Editing a minibinder against a grass PUM-HD protein

The starting design was a 67-residue minibinder that laid a beta sheet and a helix against a largely helical surface. Its target was a PUM-HD domain-containing protein, possibly just one domain of it, from the PACMAD clade of grasses.

Target sequence: MDTNHSADSSPLGRSASNNASRLGSSSSSRSSSSSSQRAGDFDADGAGLRSLIRRIKEYGVDQETLHDVTRNLVAFSTHWLGSYAVEACILKCPTPLDRELVAATFAALRDHELAEMVQDEYGSCVLQAFLQSAAKDDFLGQEQPRELAQRIERLPEAVLEQTHAKRTVKAIRRMFTRRGD

Starting binder: MKIKRMYLMYYYGKILLIYQDEDDKIYVGEVTENYELSELEKNKEVTLKELREYFKKHREEYRAREQ

Structure prediction before any mutation:
């Protein structure tokens, strides 16, 4: 079992150098970047997330926001407010480079992180949003989103039986249909 | 060189530094334990397509080792 390294802080708008921690999810595994202070901030202090979301709505996605979200992708994606920030990064990246970096971050998700996200109410929506954006839009014609979709479909059956995971696989098949089947 | 943007990420077992200069030229390099600022000037400019291929190469190499 590989140790998850993609975890990062939920601290909203902070510099890129922090070791972000994730919100406590249904997974019992502990990320080395997880901390009780950051989990507490994410859980107890929605004011920081609301401020971030307000800035995104007023000023768009800036580099600091992109960096914080991508360093803490799973934690943001599985949070009811944080997932909005992730979707904003997917849909409103200011430059083509930013779109490449977002795609690379999703591609770097480990299998157990994908399993956590696909079973999560908000995480599954984020995954679908990313894959839908990539399927419709030339996310620079990347193979990475198709590879990610394949990795999701190959997750263990116990994971894929979960309600949100089932819906995600169904959505994936609709997104990438007619590849000459 | 003057760096406009810098992004650090863990990617398939490596730490990558992606950065742009003031002319929006893109560079990518692997960060090691003794990485110094002078290393930034040694990396070659890449296009977005080349950056994408760089990421793909690292994914494929990582997967081959995990077999």
């Amino acid at each position: 079992m590989d140790t998850n390294h993609s975890a990062d802080s939920s601290p909203l708008g902070r510099s890129a150098s922090n070791n972000a921690s994730r919100l406590g999810s249904s997974s019992s595994s502990r990320s080395s970047s997880s901390s009780s202070q950051r989990a507490g901030d994410f859980d107890a202090d929605g004011a920081g997330l609301r401020s971030l979301i307000r800035r995104i709505k007023e000023y768009g996605v800036d580099q600091e926001t992109l960096h914080d979200v991508t360093r803490n992708l799973v934690a943001f994606s599985t949070h009811w407010l944080g997932s909005y920030a992730v979707e904003a990064c997917i849909l409103k990246c200011p430059t083509p480079l930013d779109r490449e970096l977002v795609a690379a971050t999703f591609a770097a998700l480990r299998d157990h992180e994908l399993a956590e996200m696909v079973q999560d109410e908000y995480g599954s929506c984020v995954l679908q949003a990313f894959l839908q954006s990539a399927a419709k839009d030339d996310f620079l014609g990347q193979e990475q989103p198709r590879e990610l979709a394949q990795r999701i479909e190959r997750l263990p059956e116990a994971v894929l039986e979960q309600t949100h995971a089932k819906r995600t696989v169904k959505a994936i098949r609709r997104m990438f249909t007619r590849r000459g089947d | 060189m003057k760096i406009k943007r810098m992004y650090l990420m863990y990617y398939y077992g490596k730490i990558l530094l992606i950065y742009q200069d003031e002319d929006d030229k893109i560079y990518v390099g692997e960060v090691t334990e003794n990485y110094e600022l002078s290393e930034l000037e040694k990396n070659k400019e890449v296009t977005l397509k080349e950056l994408r291929e760089y990421f793909k190469k690292h994914r494929e190499e990582y997967r081959a080792r995990e077999q």

The binder's sheet covered the target's Leu97, Leu101, Ala104 and Ala108, while its second helix offered positive charges to the target's Glu100, Glu143 and Glu147. Every structure and effect described here came from computer prediction, with no experimental confirmation.

A script chose the edits, and each mutant was compared with the incumbent, the best design so far. Edited positions below are the binder's, and three-letter names are the target's unless marked otherwise.

The first mutant changed tyrosine 12 to aspartate and isoleucine 26 to tryptophan. The tyrosine had rested on Ala107 and Ala108, hydrogen-bonding to the Ala107 backbone, and the isoleucine had touched Leu97. According to the prediction, the pair made the binder far worse at holding the target. No reliable pose emerged. A charge beside the alanines or a bulky ring against Leu97 could have been responsible.

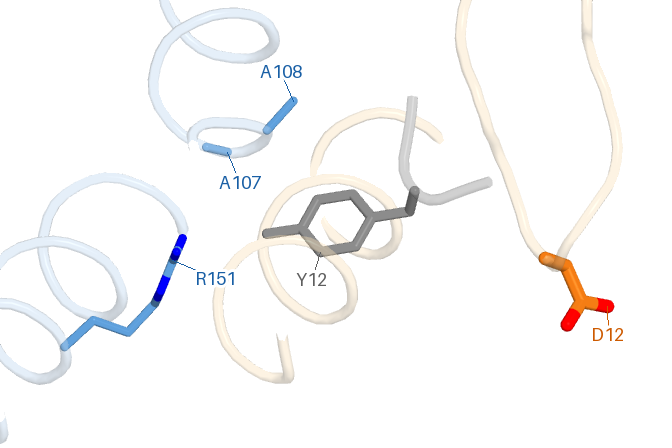
Tyrosine 12 to aspartate near Ala107 and Ala108, overlaid on the earlier pose, with the old side chain gray, the new one orange and target residues blue. In every panel, a dashed line is a polar contact in that particular model; a bond that most other predictions lack is treated as absent in the text.

Next came tyrosine 7 to alanine and arginine 59 to asparagine. The tyrosine had leaned on Leu101, and the arginine had bonded to Gln144 and Glu147. These edits yielded a looser binder in the model. The pose shifted, with the asparagine reaching the Ala104 backbone and the alanine only grazing Leu101. Shortening both side chains probably removed support for the original placement.

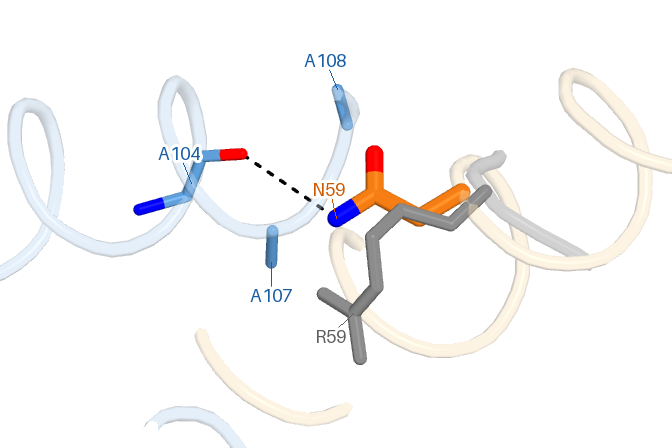
Arginine 59 to asparagine near Ala104, Ala107 and Ala108, with the old binder overlaid on the new pose.

Another mutant took arginine 52 to methionine and lysine 56 to glutamate, at positions that had formed salt bridges with Glu100 and Glu143, respectively. I'd call this a predicted loser for binding. The methionine lay against Glu100, Leu140 and Gly141, and the glutamate hardly met Glu143. Both bridges were gone, and adding negative charge to an acidic patch likely hurt too.

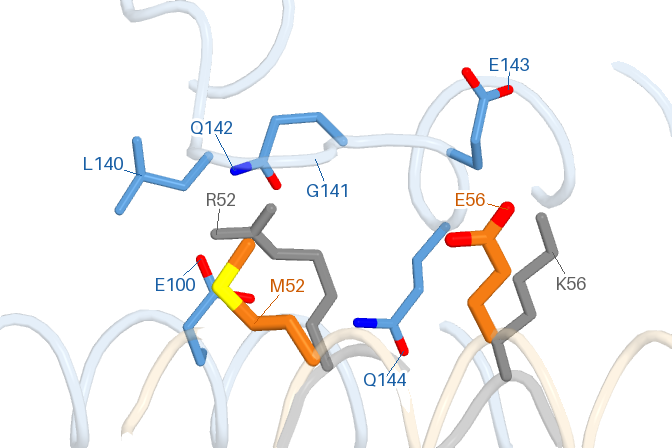
Arginine 52 to methionine and lysine 56 to glutamate, with Glu100, Leu140 and Glu143.

Phenylalanine 55 to tyrosine was paired with arginine 59 to threonine. The ring had sat on Ala104, and the arginine had held Gln144 and Glu147. With these edits, the modelled complex seemed much more loosely bound. The tyrosine covered Leu101 and Ala104, while the threonine merely brushed Ala107. Losing the arginine's reach, or putting a hydroxyl on a greasy surface, may have been the cost.

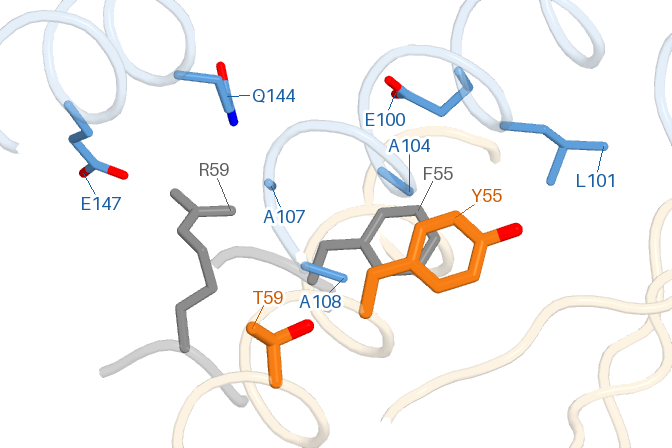
Phenylalanine 55 to tyrosine and arginine 59 to threonine, with Leu101, Ala104, Gln144 and Glu147.

Then came arginine 5 to leucine and tyrosine 10 to leucine. The arginine had touched Gln63 and paired with Asp98, and the tyrosine had hydrogen-bonded to Arg110. The prediction had this binder holding the target less well. Leucine 5 skimmed Gln63 and Thr95, and leucine 10 found no stable partner. The missing salt bridge to Asp98 was a plausible cause.

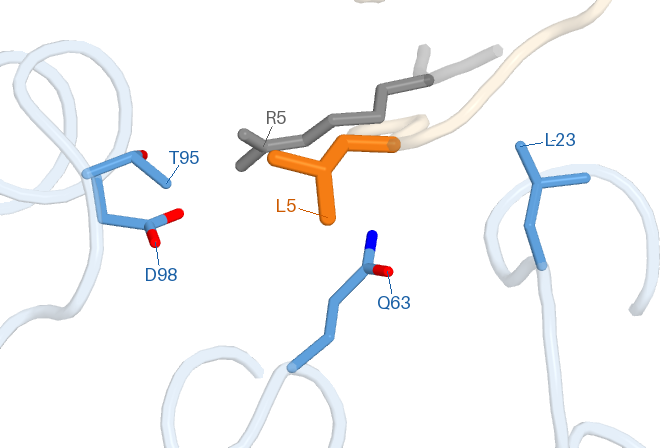
Arginine 5 to leucine, with Gln63, Thr95 and Asp98.

Tyrosine 10 to tryptophan and arginine 52 to asparagine replaced the partners of Arg110 and Glu100, respectively. They yielded a binder predicted to be about equivalent to the incumbent, and were not kept. The tryptophan only grazed Ala108 and Arg110, but the asparagine hydrogen-bonded to Glu100. A neutral polar partner may have been enough for that glutamate.

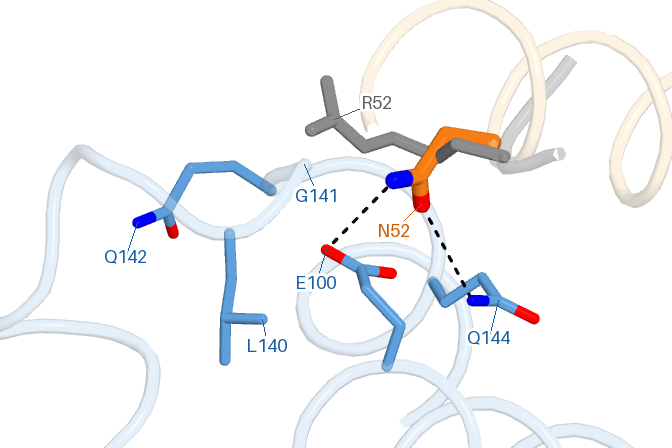
Arginine 52 to asparagine, with Glu100, Leu140 and Gln142.

Tyrosine 7 to arginine and isoleucine 18 to glutamine altered sheet residues that had both rested on Leu101. I'd call the combination a heavy loser for predicted binding. The model could not place the binder with confidence. Leu101 offers only hydrocarbon, so surrounding it with charged and polar groups probably undermined the hydrophobic center of the interface.

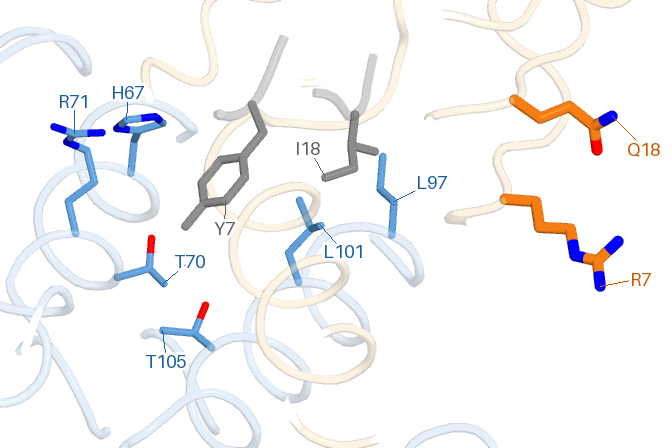
Tyrosine 7 to arginine and isoleucine 18 to glutamine around Leu97 and Leu101, overlaid on the earlier pose.

The next mutant changed arginine 5 to lysine and arginine 52 to phenylalanine. The former had bridged to Asp98, and the latter had bridged to Glu100 and touched Gln142. With this pair, the computed complex seemed far more loosely bound. The lysine preserved the old contacts, whereas the phenylalanine left Glu100 for Gln144. That cast suspicion on the ring, which cannot hydrogen-bond as asparagine had.

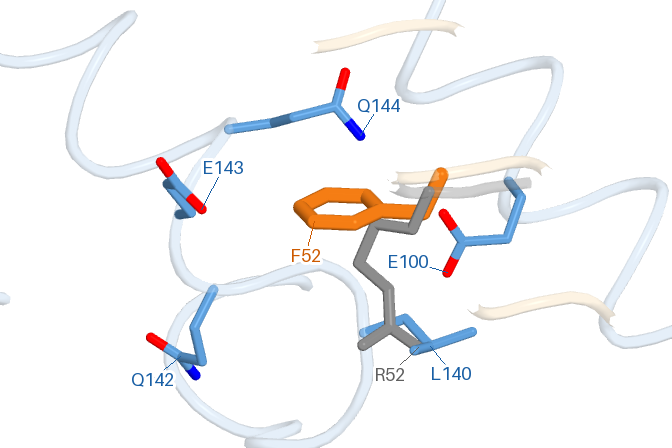
Arginine 52 to phenylalanine, with Glu100, Gln142 and Gln144.

Tyrosine 7 to isoleucine came with lysine 56 to methionine, replacing a contact with Leu101 and the salt bridge to Glu143. According to the prediction, the binder became worse at holding the target. The isoleucine still met Leu101, but the methionine scarcely reached Glu143 and Gln144. The lost charge pair was a likely contributor, though the smaller side chain at 7 may also have mattered.

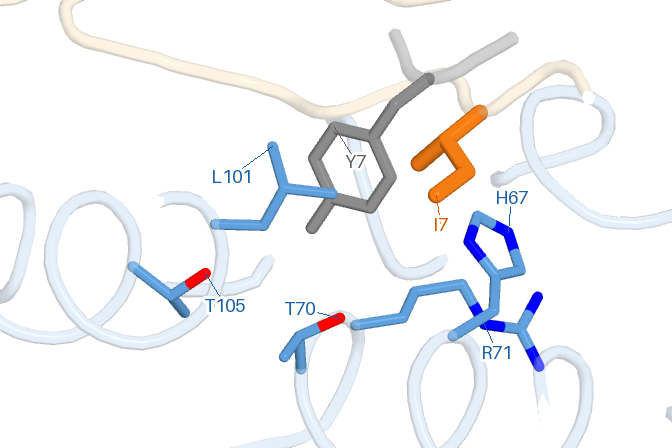
Tyrosine 7 to isoleucine, with His67, Arg71 and Leu101.

Glutamine 20 to glutamate and lysine 56 to phenylalanine changed residues that had engaged Leu97 and Glu143, respectively. The result was a looser binder in the model. The glutamate stayed on Leu97, now placing a charge against hydrocarbon, and the ring made only slight contact with Glu143. Position 56 again appeared to need its positive charge, although it was never edited alone.

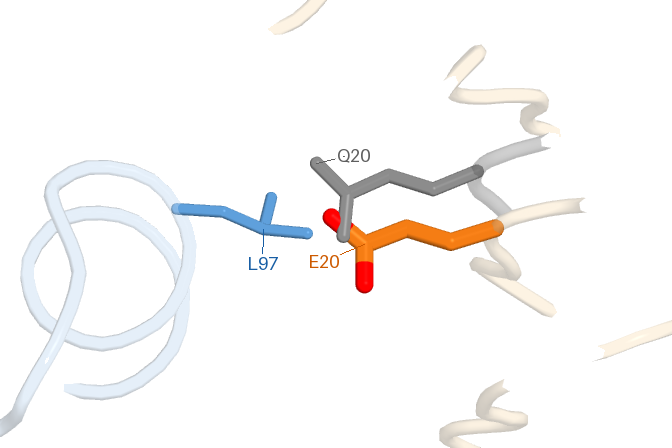
Glutamine 20 to glutamate beside Leu97.

Tyrosine 11 to valine was tried with leucine 51 to asparagine. The tyrosine had covered Ala104 and Ala108, while the leucine had only brushed Leu97. I'd call this a big loser for predicted binding. No trustworthy pose remained. Alanines leave room that a large ring can fill and valine perhaps could not, though the asparagine might also have unsettled the binder's own packing.

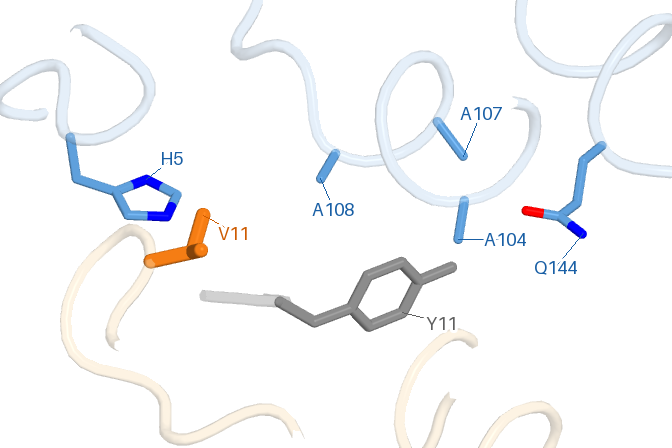
Tyrosine 11 to valine near Ala104 and Ala108, overlaid on the earlier pose.

Then came tyrosine 10 to histidine and histidine 58 to isoleucine. The tyrosine had bonded to Arg110, and position 58 had no lasting target contact. With these edits, the modelled complex seemed more tightly bound, and this mutant became the incumbent. The new histidine hydrogen-bonded to Arg71, and the isoleucine stayed off the target. The binder's Tyr11 gained a bond to the Ala104 backbone, while its Tyr12 let go of Ala107. This mixed exchange did not clearly explain the gain.

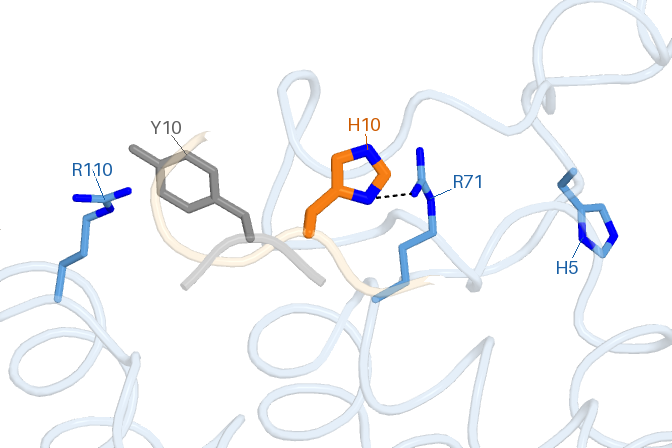
Tyrosine 10 to histidine, with Arg71 and Arg110.

On that background, the script changed methionine 6 to tryptophan and tyrosine 12 to leucine. The methionine's backbone had bonded to Gln63, and the tyrosine now lay against Ala108 and Arg110, bonding to the Ala108 backbone. The prediction made this binder better at holding the target, so both edits were carried forward. The tryptophan only grazed Gln63, the leucine sat on Ala108, and the binder's His10 settled against Arg71. A compact nonpolar side chain may have suited Ala108, but neither edit could be credited alone.

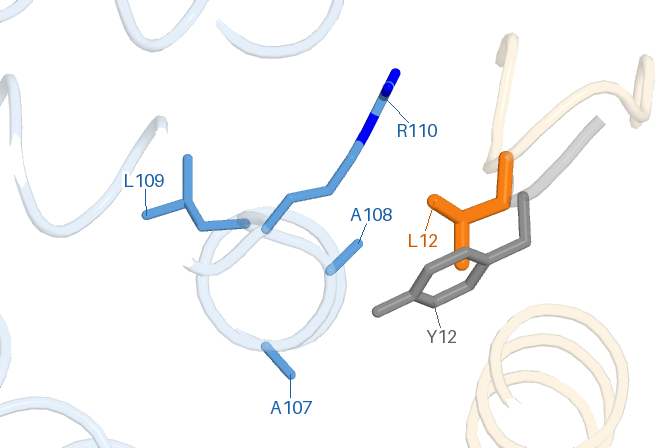
Tyrosine 12 to leucine, with Ala107, Ala108 and Arg110.

Leucine 40 to phenylalanine and tyrosine 62 to phenylalanine followed. The leucine had no regular target partner, and the tyrosine had hydrogen-bonded to Arg110. The edits yielded a predicted binder on a par with the incumbent, which stayed. Position 40 remained uninvolved, ring 62 rested on Arg110, and the binder's Glu66 formed a salt bridge with that arginine, perhaps compensating for the missing hydroxyl.

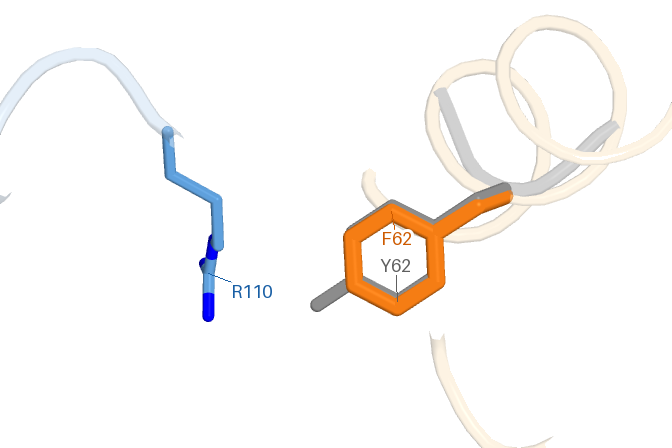
Tyrosine 62 to phenylalanine beside Arg110, with the old binder overlaid on the new pose.

Histidine 10 to tyrosine, a reversion, was combined with isoleucine 15 to valine. The histidine had bonded to and leaned on Arg71, while the isoleucine had no consistent target contact. I'd call the pair neutral for predicted binding, and it was not adopted. Neither new residue held the target steadily, suggesting that the Arg71 contact was dispensable.

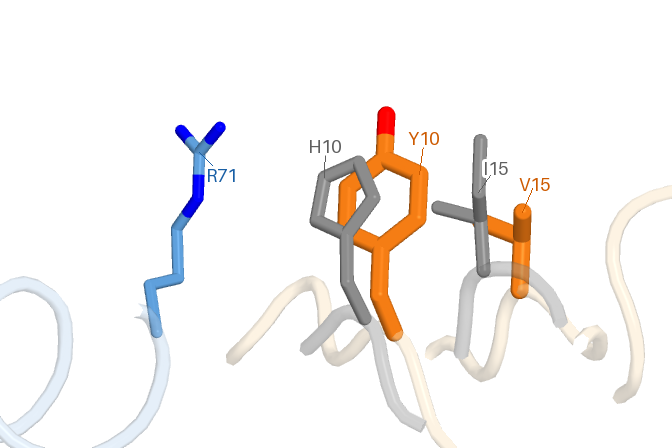
Histidine 10 to tyrosine and isoleucine 15 to valine, with Arg71.

The best design overall carried methionine 6 to tryptophan, tyrosine 10 to histidine, tyrosine 12 to leucine and histidine 58 to isoleucine. It was predicted to bind far better than the start, with a confidently modelled interface.

Final binder: MKIKRWYLMHYLGKILLIYQDEDDKIYVGEVTENYELSELEKNKEVTLKELREYFKKIREEYRAREQ

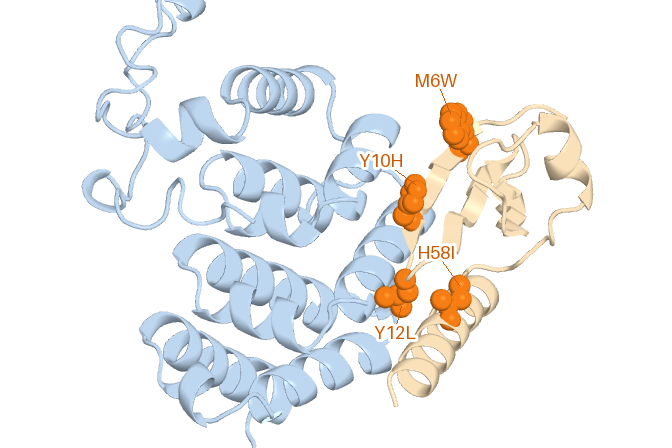
The whole final complex, with the target pale blue, the binder pale orange and the changed side chains as orange spheres.

Because edits came in pairs, the lessons for individual positions remain inferences. The predictions favored hydrophobic cover over Leu97, Leu101, Ala104 and Ala108, with aromatic rings at binder positions 7, 11 and 55, isoleucines at 18 and 26, and leucine at 12. Around that center, they favored positive charge at 5 for Asp98 and at 56 for Glu143, and a hydrogen-bond donor at 52 for Glu100. Arginine seemed worth keeping at 59, although it ended up on Ala107, with the binder's Arg63 serving Glu147. Positions 10 and 62 looked more forgiving. The changes to avoid, by these predictions, were adding charge over the hydrophobic patch, shrinking the rings that cover it, and facing the target's acidic residues with greasy or negative side chains.